Edits to a minibinder against an Asp23/Gls24 family protein

The target is an Asp23/Gls24 family envelope stress response protein from Eubacteriales.

Target sequence: MIKMENNNGEILISNEVLANIVGHAANECFGVAGMAHKSTADGIVALLKKDGYDKGVKVGATDDKLNIELHIVVTYGTPLQALCDSIIEKVKYQVEEMTGFEVGEITIYVDRMDV

Starting binder sequence: GANFFLRPKLTYPAIKIKKEAADGSYYVEMEFNLPDVDEDDVDAIVEELREDPDFEHVDISAEVKGNTATIRFERVRASDIDRIVDAVVEILRQ

Predicted structure:
Amino acid sequence: MIKMENNNGEILISNEVLANIVGHAANECFGVAGMAHKSTADGIVALLKKDGYDKGVKVGATDDKLNIELHIVVTYGTPLQALCDSIIEKVKYQVEEMTGFEVGEITIYVDRMDV
Amino acid sequence: GANFFLRPKLTYPAIKIKKEAADGSYYVEMEFNLPDVDEDDVDAIVEELREDPDFEHVDISAEVKGNTATIRFERVRASDIDRIVDAVVEILRQ
Repeated sequence: MIKMENNNGEILISNEVLANIVGHAANECFGVAGMAHKSTADGIVALLKKDGYDKGVKVGATDDKLNIELHIVVTYGTPLQALCDSIIEKVKYQVEEMTGFEVGEITIYVDRMDV
Repeated sequence: GANFFLRPKLTYPAIKIKKEAADGSYYVEMEFNLPDVDEDDVDAIVEELREDPDFEHVDISAEVKGNTATIRFERVRASDIDRIVDAVVEILRQ
């Protein structure tokens, strides 16, 4: 549960809801094949389809800003600068519009590239 | 050198990209799981990267633990992200 204040009081949004907003936004970006889940036991990266988008996302709050970690699978050949710009812009826009929370740092983990 | 991408089970490096809120620069980290990589191999990669004038403002460090090599890039410009990744991958192909 993430708690933040605005001009009208406190807002409470579950980490799962925020993670789903973020994951959905990221998957609208060109070059994102899906969200990723990396097992620390064997290091295998699984591609997450629409029912698991939140599992590729971690959200926290620091200094009244949301900090977001995204784990993705990228289509081979996608320019990473353009990908990062697109993800940062879209995630920041959709999260701030839907929640009123300010987004701080966005960290993108490209855990796998798919052909 | 060995052609890194022609071997069975070759995987691309895991790449961490973070935009720093304070100055808008990027942190890039590349992680490799290669059975034959050692500190001399990674040191050579770092030295080659540091000699490239395109990266003179980029802070580069690296470490090897077991079969995992990690190269870290700080103060990266957005325009340098693909160049850094391509440069590392190209060196590994040699």

All structures and binding outcomes described here are predicted by computation, and none has been measured.

1. The first candidate carries Tyr26→Ile and Glu31→Val. It scores far below the starting binder, which remains the working design. Before the edits, Tyr26 on the binder's second strand hydrogen-bonds to target Asp85, and Glu31 forms a salt bridge with target Lys38. Hydrocarbon side chains can supply neither interaction, which may explain the loss. The model finds no reliable placement for the candidate, and the two effects cannot be separated.

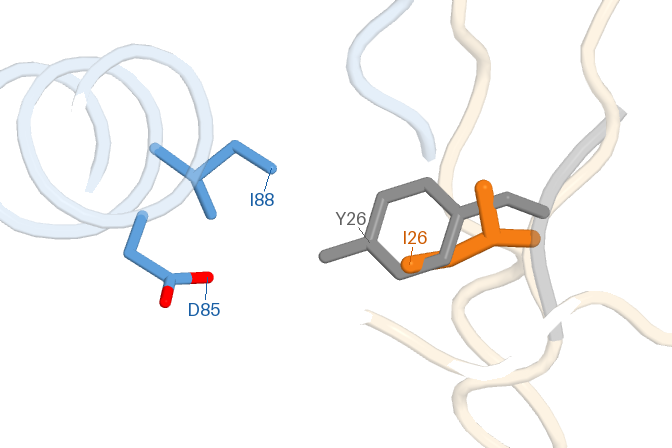
Tyr26→Ile beside target Asp85 and Ile88, with the old side chain in gray, the new one in orange and target residues in blue. Throughout, dashed lines are the polar contacts of just the one model drawn; the discussion ignores those that don't recur across predictions.

2. With Lys18→Ser and Ala78→Gly, predicted binding is weaker, and the edits are dropped. Lys18, on the binder's first strand, lies against target Glu105 and Thr107 and pairs with the glutamate's charge. Ala78, in the second helix, rests on target Gln81. Serine gives up charge and reach, while glycine removes a methyl group and tends to loosen helices. Either could matter, but the candidate's position is too uncertain to tell.

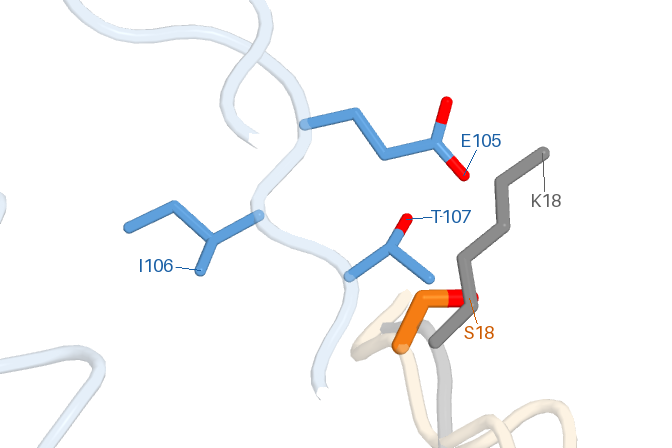
Lys18→Ser with target Glu105, Ile106 and Thr107.

3. The single edit Ile17→Phe gives a candidate that is predicted to bind more tightly and becomes the working design. Both residues contact target Leu80 and Cys84 and share a backbone hydrogen bond with target Ile108, but the ring also reaches Val110. Nearby, binder Tyr26 settles against target Cys84 and Ile88, binder Lys19 gains a salt bridge to Asp85, and binder Glu20 no longer sits near the like charge of Glu105. The ring appears to fill the hydrophobic space between the target's helix and strand more completely, seating its neighbors better as well.

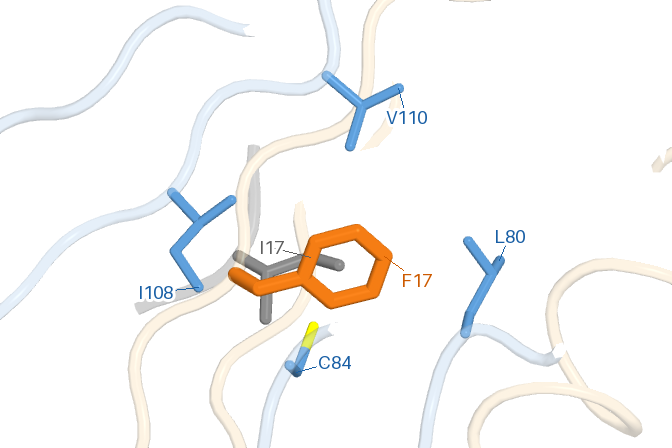
Ile17→Phe among target Leu80, Cys84, Ile108 and Val110.

4. Tyr26→Val and Asp82→Ser together make the binder far less likely to bind, by the model, and neither is kept. Tyr26 offers both a broad surface for target Cys84 and Ile88 and a hydroxyl for Asp85. Binder Asp82 sits against target Pro79 and Leu80 and hydrogen-bonds to the backbone of Leu80 and Gln81, at the start of a helix, where exposed amide groups generally welcome a carboxylate. No dependable complex emerges, plausibly because the shorter replacements cannot fill these roles.

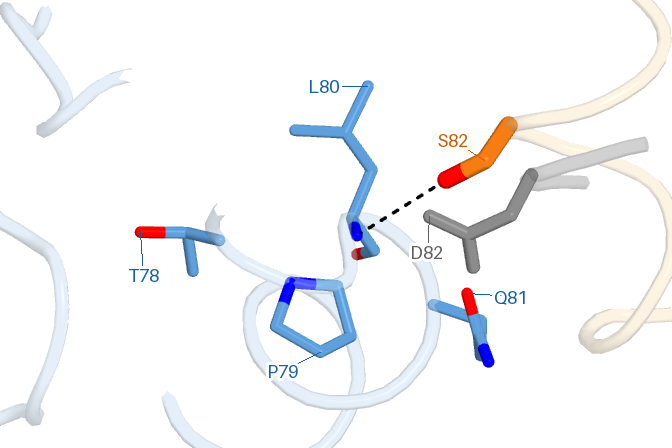
Asp82→Ser beside target Thr78, Pro79, Leu80 and Gln81.

5. This candidate combines Tyr12→Trp with Lys19→Gly. Predicted binding is much weaker, so the working design stands. Tyr12, in a binder loop, leans on target Met113, while Lys19 pairs with target Asp85 and lies along Ile88. Glycine removes that side chain entirely and is a poor strand former, and tryptophan may be awkwardly large for the loop. Without a trustworthy bound structure, the blame cannot be assigned to either.

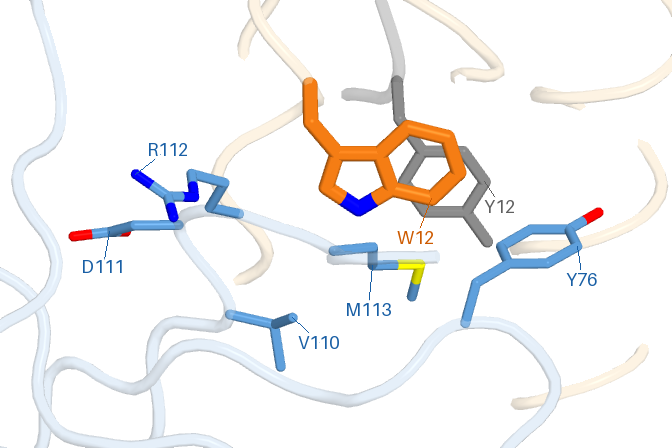
Tyr12→Trp with target Tyr76, Val110, Asp111, Arg112 and Met113.

6. A candidate bearing Gly1→Ser and Phe5→Leu scores above the working design and replaces it. Both positions lie in the binder's N-terminal loop, where neither original residue holds a lasting contact with the target. Afterward, Ser1 just grazes target Val115 and Leu5 still has no regular partner. These contacts do not explain the gain.

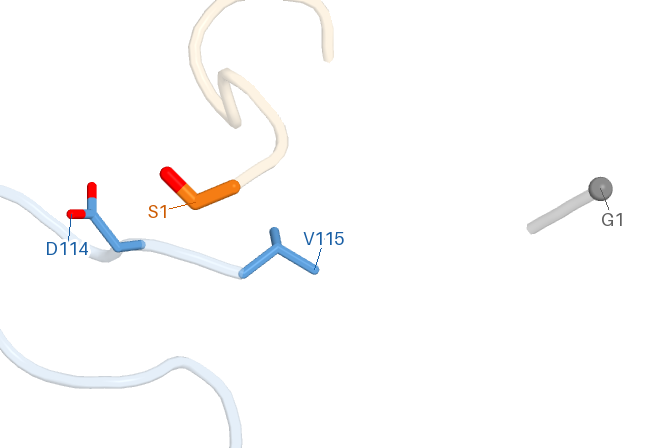
Gly1→Ser near target Asp114 and Val115, with the earlier binder superimposed on the candidate's pose.

7. With Phe17→Met and Asp82→Thr, the binder is predicted to bind far more weakly, and both edits are discarded. Methionine is hydrophobic, but its flexible chain may cover target Leu80, Cys84 and Val110 less well than a ring. Threonine lacks the carboxylate that meets the target backbone at Leu80 and Gln81. The model cannot place this candidate with confidence. Both replacements of Asp82 accompany large losses, which suggests that it matters, although neither is made alone.

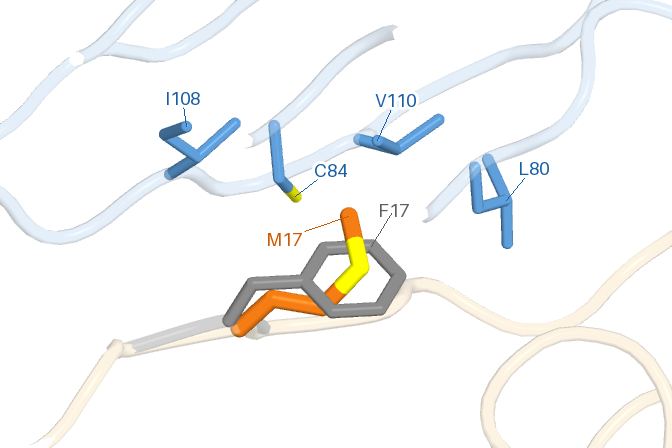
Phe17→Met among target Leu80, Cys84, Ile108 and Val110.

8. Ala2→Met is paired with Phe17→Ile, and the candidate scores below the working design, which is retained. Binder position 2 loses a faint contact with target Val115. Ile17 keeps the backbone bond to target Ile108 and still meets Leu80 and Cys84, but falls short of Val110. The salt bridge from binder Lys19 to Asp85 disappears, as does the packing of binder Tyr26 against Cys84 and Ile88. This largely reverses candidate 3, making the missing ring the likely cause.

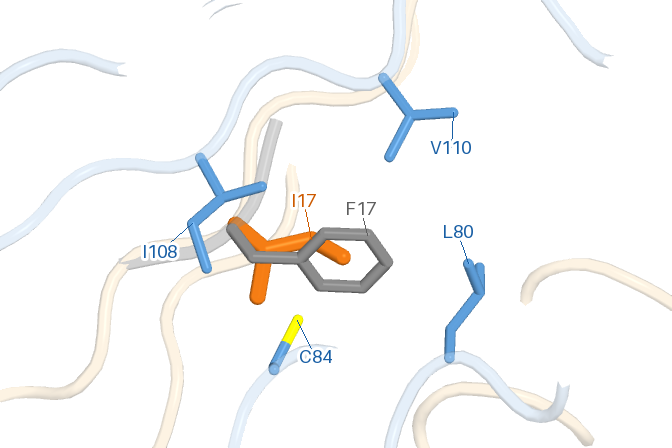
Phe17→Ile with target Leu80, Cys84, Ile108 and Val110.

9. When Tyr12→Thr accompanies Phe17→Ile, predicted binding is weaker, and the working design is unchanged. Thr12 still contacts target Met113, as tyrosine does. Ile17 again misses target Val110, binder Lys19 and Tyr26 lose the same interactions as in candidate 8, and binder Glu20 returns to the vicinity of the negatively charged target Glu105. The recurrence of this pattern with a different companion edit points toward position 17.

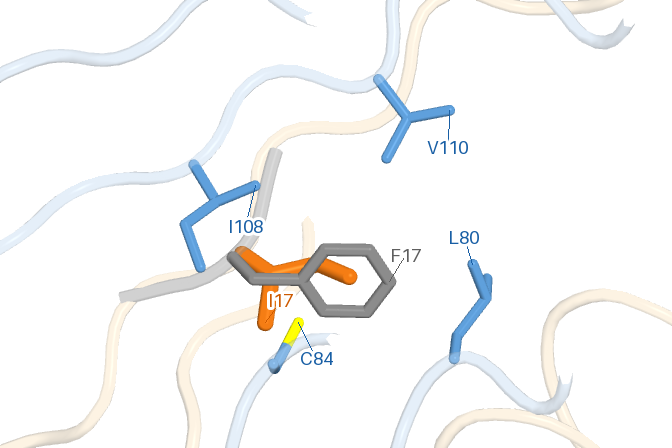
Phe17→Ile facing target Leu80, Cys84, Ile108 and Val110.

10. The lone edit Ile84→Val leaves predicted binding about the same and is not carried forward. Position 84 belongs to the binder's second helix, and neither side chain there makes a persistent contact with the target. Trimming one carbon away from the contact surface seems to matter little.

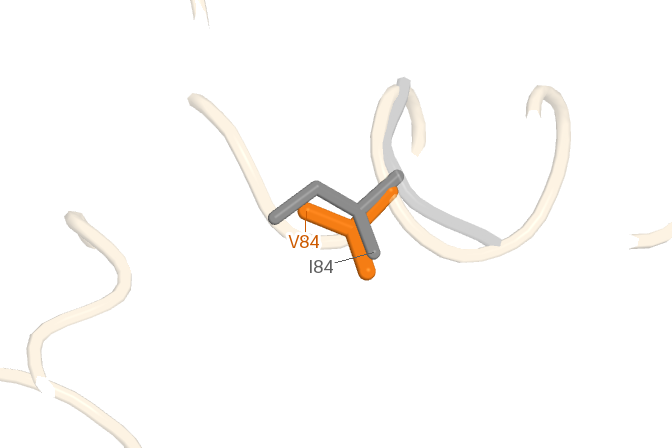
Ile84→Val in the binder, with no target residue near enough to be drawn.

11. The candidate with Ile15→Met and Phe17→Gln is much less likely to bind, by the model, and is set aside. In the working design, the backbones of these residues hydrogen-bond to target Val110 and Ile108, respectively, joining strand to strand. Glutamine would bring a polar amide into the nonpolar site formed by target Leu80, Cys84 and Val110, where shedding its water is probably costly. Methionine may also contribute, and no reliable arrangement is available to distinguish them.

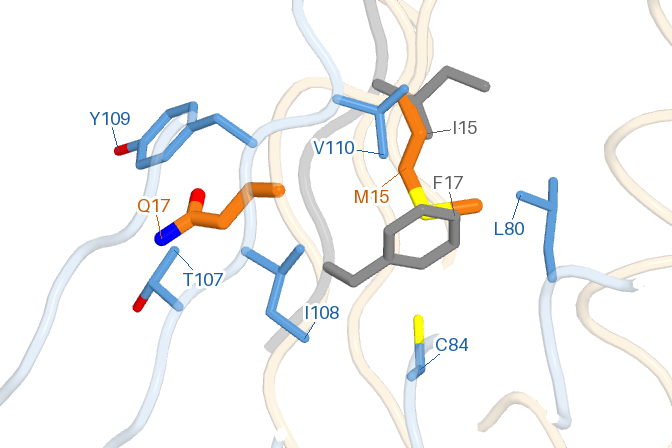
Phe17→Gln and Ile15→Met, superimposed on the earlier design's pose, with target Leu80, Cys84, Thr107, Ile108, Tyr109 and Val110.

12. Four edits arrive together: Ala2→Ser, Phe17→Ile, Asp36→Gly and Ala78→Ser. The candidate is predicted to bind more weakly, and none is adopted. Ile17 retains target Cys84 and the backbone bond to Ile108 but loses Leu80 and Val110. Ser78 only brushes target Gln81, Ser2 loses the light touch on Val115, and binder position 36 has no stable contact either way. Binder Lys19 loses its salt bridge, Tyr26 leaves target Cys84, and Glu20 again approaches target Glu105. Removing the ring could account for much of this, though the other edits are not isolated.

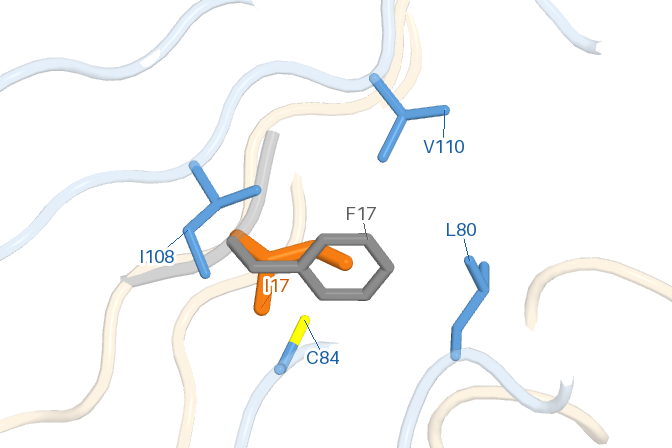
Phe17→Ile alongside target Leu80, Cys84, Ile108 and Val110.

13. This candidate carries Ala2→Ile, Phe4→Asn, Ala14→Gln and Lys19→Arg. Predicted binding is stronger, and all four enter the working design. Positions 2 and 4 give up marginal contacts with target Val115. Where Ala14 merely skims target Val110, Gln14 lies against Tyr109 and Asp111 and hydrogen-bonds to the latter. Arg19 preserves lysine's contacts with target Asp85 and Ile88 and adds a salt bridge to Glu89, its broad guanidinium group being well suited to acids one helical turn apart. The two strand edits are the likeliest contributors, in unknown proportion.

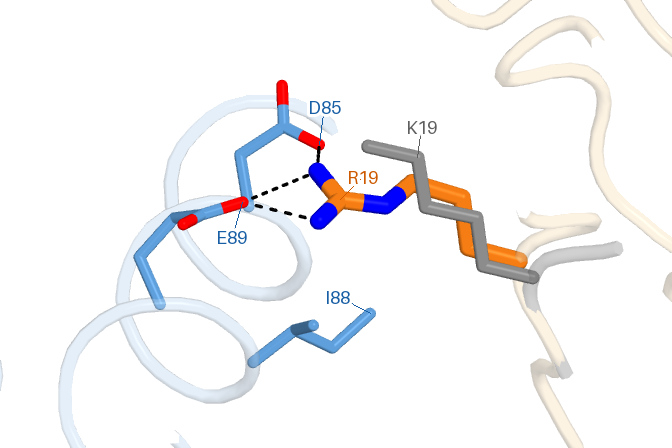
Lys19→Arg with target Asp85, Ile88 and Glu89.

14. With Ile2→Arg and Ile15→Leu, the candidate scores above the working design and takes its place. Position 2 has no consistent target contact before or after. Leu15 keeps the backbone hydrogen bond to target Val110 and adds packing against Leu80 and Val110, although binder Gln14 slips off target Tyr109. Leucine branches farther from the backbone than isoleucine, which may let it extend the hydrophobic cluster around binder Phe17. A contribution from Arg2 cannot be excluded.

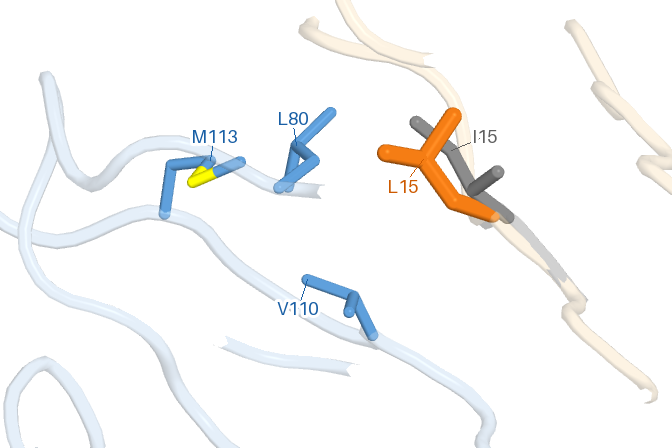
Ile15→Leu beside target Leu80, Val110 and Met113.

15. Phe17→Lys and Arg93→Leu make predicted binding far weaker, and the working design stays as it is. Arg93, in the binder's second helix, has only a glancing contact with target Tyr76, whereas Phe17 sits among target Leu80, Cys84 and Val110. Burying a charge in those nonpolar surroundings is the more plausible problem, though the model settles on no convincing complex to confirm it.

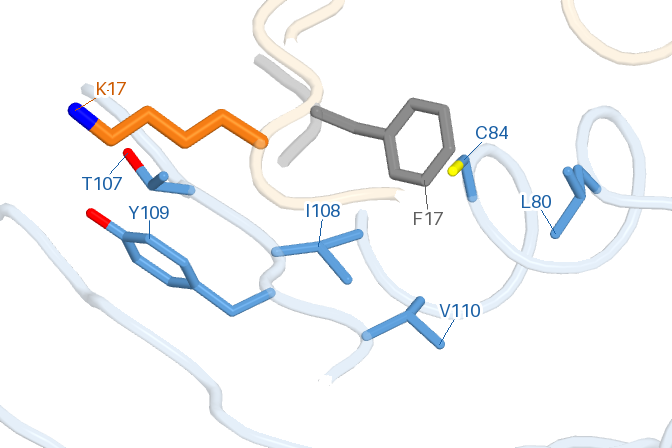
Phe17→Lys, superimposed on the earlier design's pose, with target Leu80, Cys84, Thr107, Ile108, Tyr109 and Val110.

16. A candidate combining Phe17→Trp and Lys18→Arg scores far below the working design and is not taken up. Each edit preserves chemical class while adding bulk, yet the binder's placement becomes uncertain. Tryptophan may overfill the space that phenylalanine occupies beside target Leu80, Cys84 and Val110, straining the backbone pairing with Ile108. Arginine may also fit target Glu105 and Thr107 less well than lysine does.

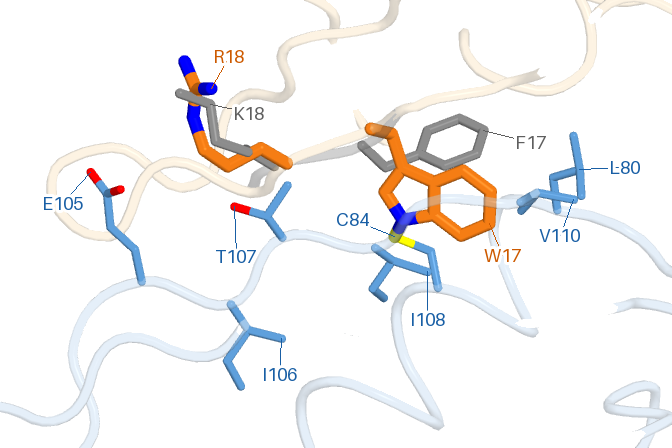
Phe17→Trp and Lys18→Arg with target Leu80, Cys84, Glu105, Ile106, Thr107, Ile108 and Val110.

The best design overall is candidate 14, which scores far above the starting binder and has a confidently predicted interface. Its net edits are Gly1→Ser, Ala2→Arg, Phe4→Asn, Phe5→Leu, Ala14→Gln, Ile15→Leu, Ile17→Phe and Lys19→Arg.

Final binder sequence: SRNNLLRPKLTYPQLKFKREAADGSYYVEMEFNLPDVDEDDVDAIVEELREDPDFEHVDISAEVKGNTATIRFERVRASDIDRIVDAVVEILRQ

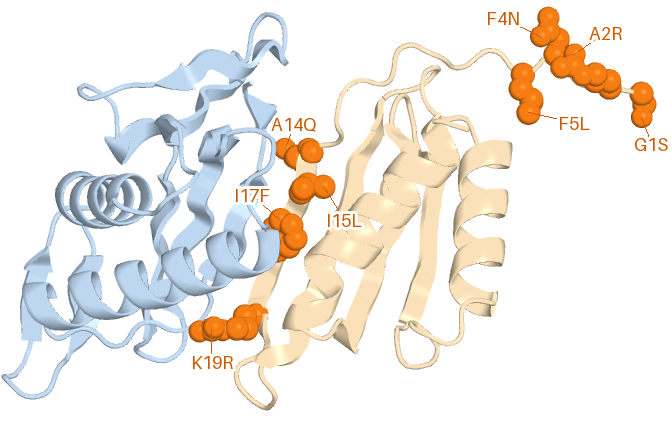
The whole final complex, with the target in pale blue, the binder in pale orange and side chains that differ from the start as orange spheres.

Against this target, the predictions favor a binder strand that pairs with the backbone of target Ile108 and Val110 while filling the hydrophobic site at Leu80, Cys84 and Val110. Phenylalanine at binder position 17 is the best-supported choice, being the only gain isolated by a single edit. Leucine at 15 adds to that cluster, and binder Ile81 and Val85 meet target Leu80 from the second helix.

Around this core, the favored design matches polar groups closely. Binder Arg19 spans target Asp85 and Glu89, Lys18 pairs with target Glu105, and Gln14 hydrogen-bonds to target Asp111. Binder Tyr26 combines ring packing with a hydrogen bond to target Asp85, and Asp82 engages the backbone at the start of the target helix. Binder Tyr12, Lys16 and Ala78 supply further packing.

The predictions disfavor isoleucine at position 17, and candidates with a flexible, polar, charged or larger residue there fare much worse. They also disfavor candidates that shorten Lys18, Lys19 or Tyr26, or remove the carboxylate of Asp82. Apart from the preference for phenylalanine over isoleucine, these cautions rest on combined edits, so each residue's share remains an inference.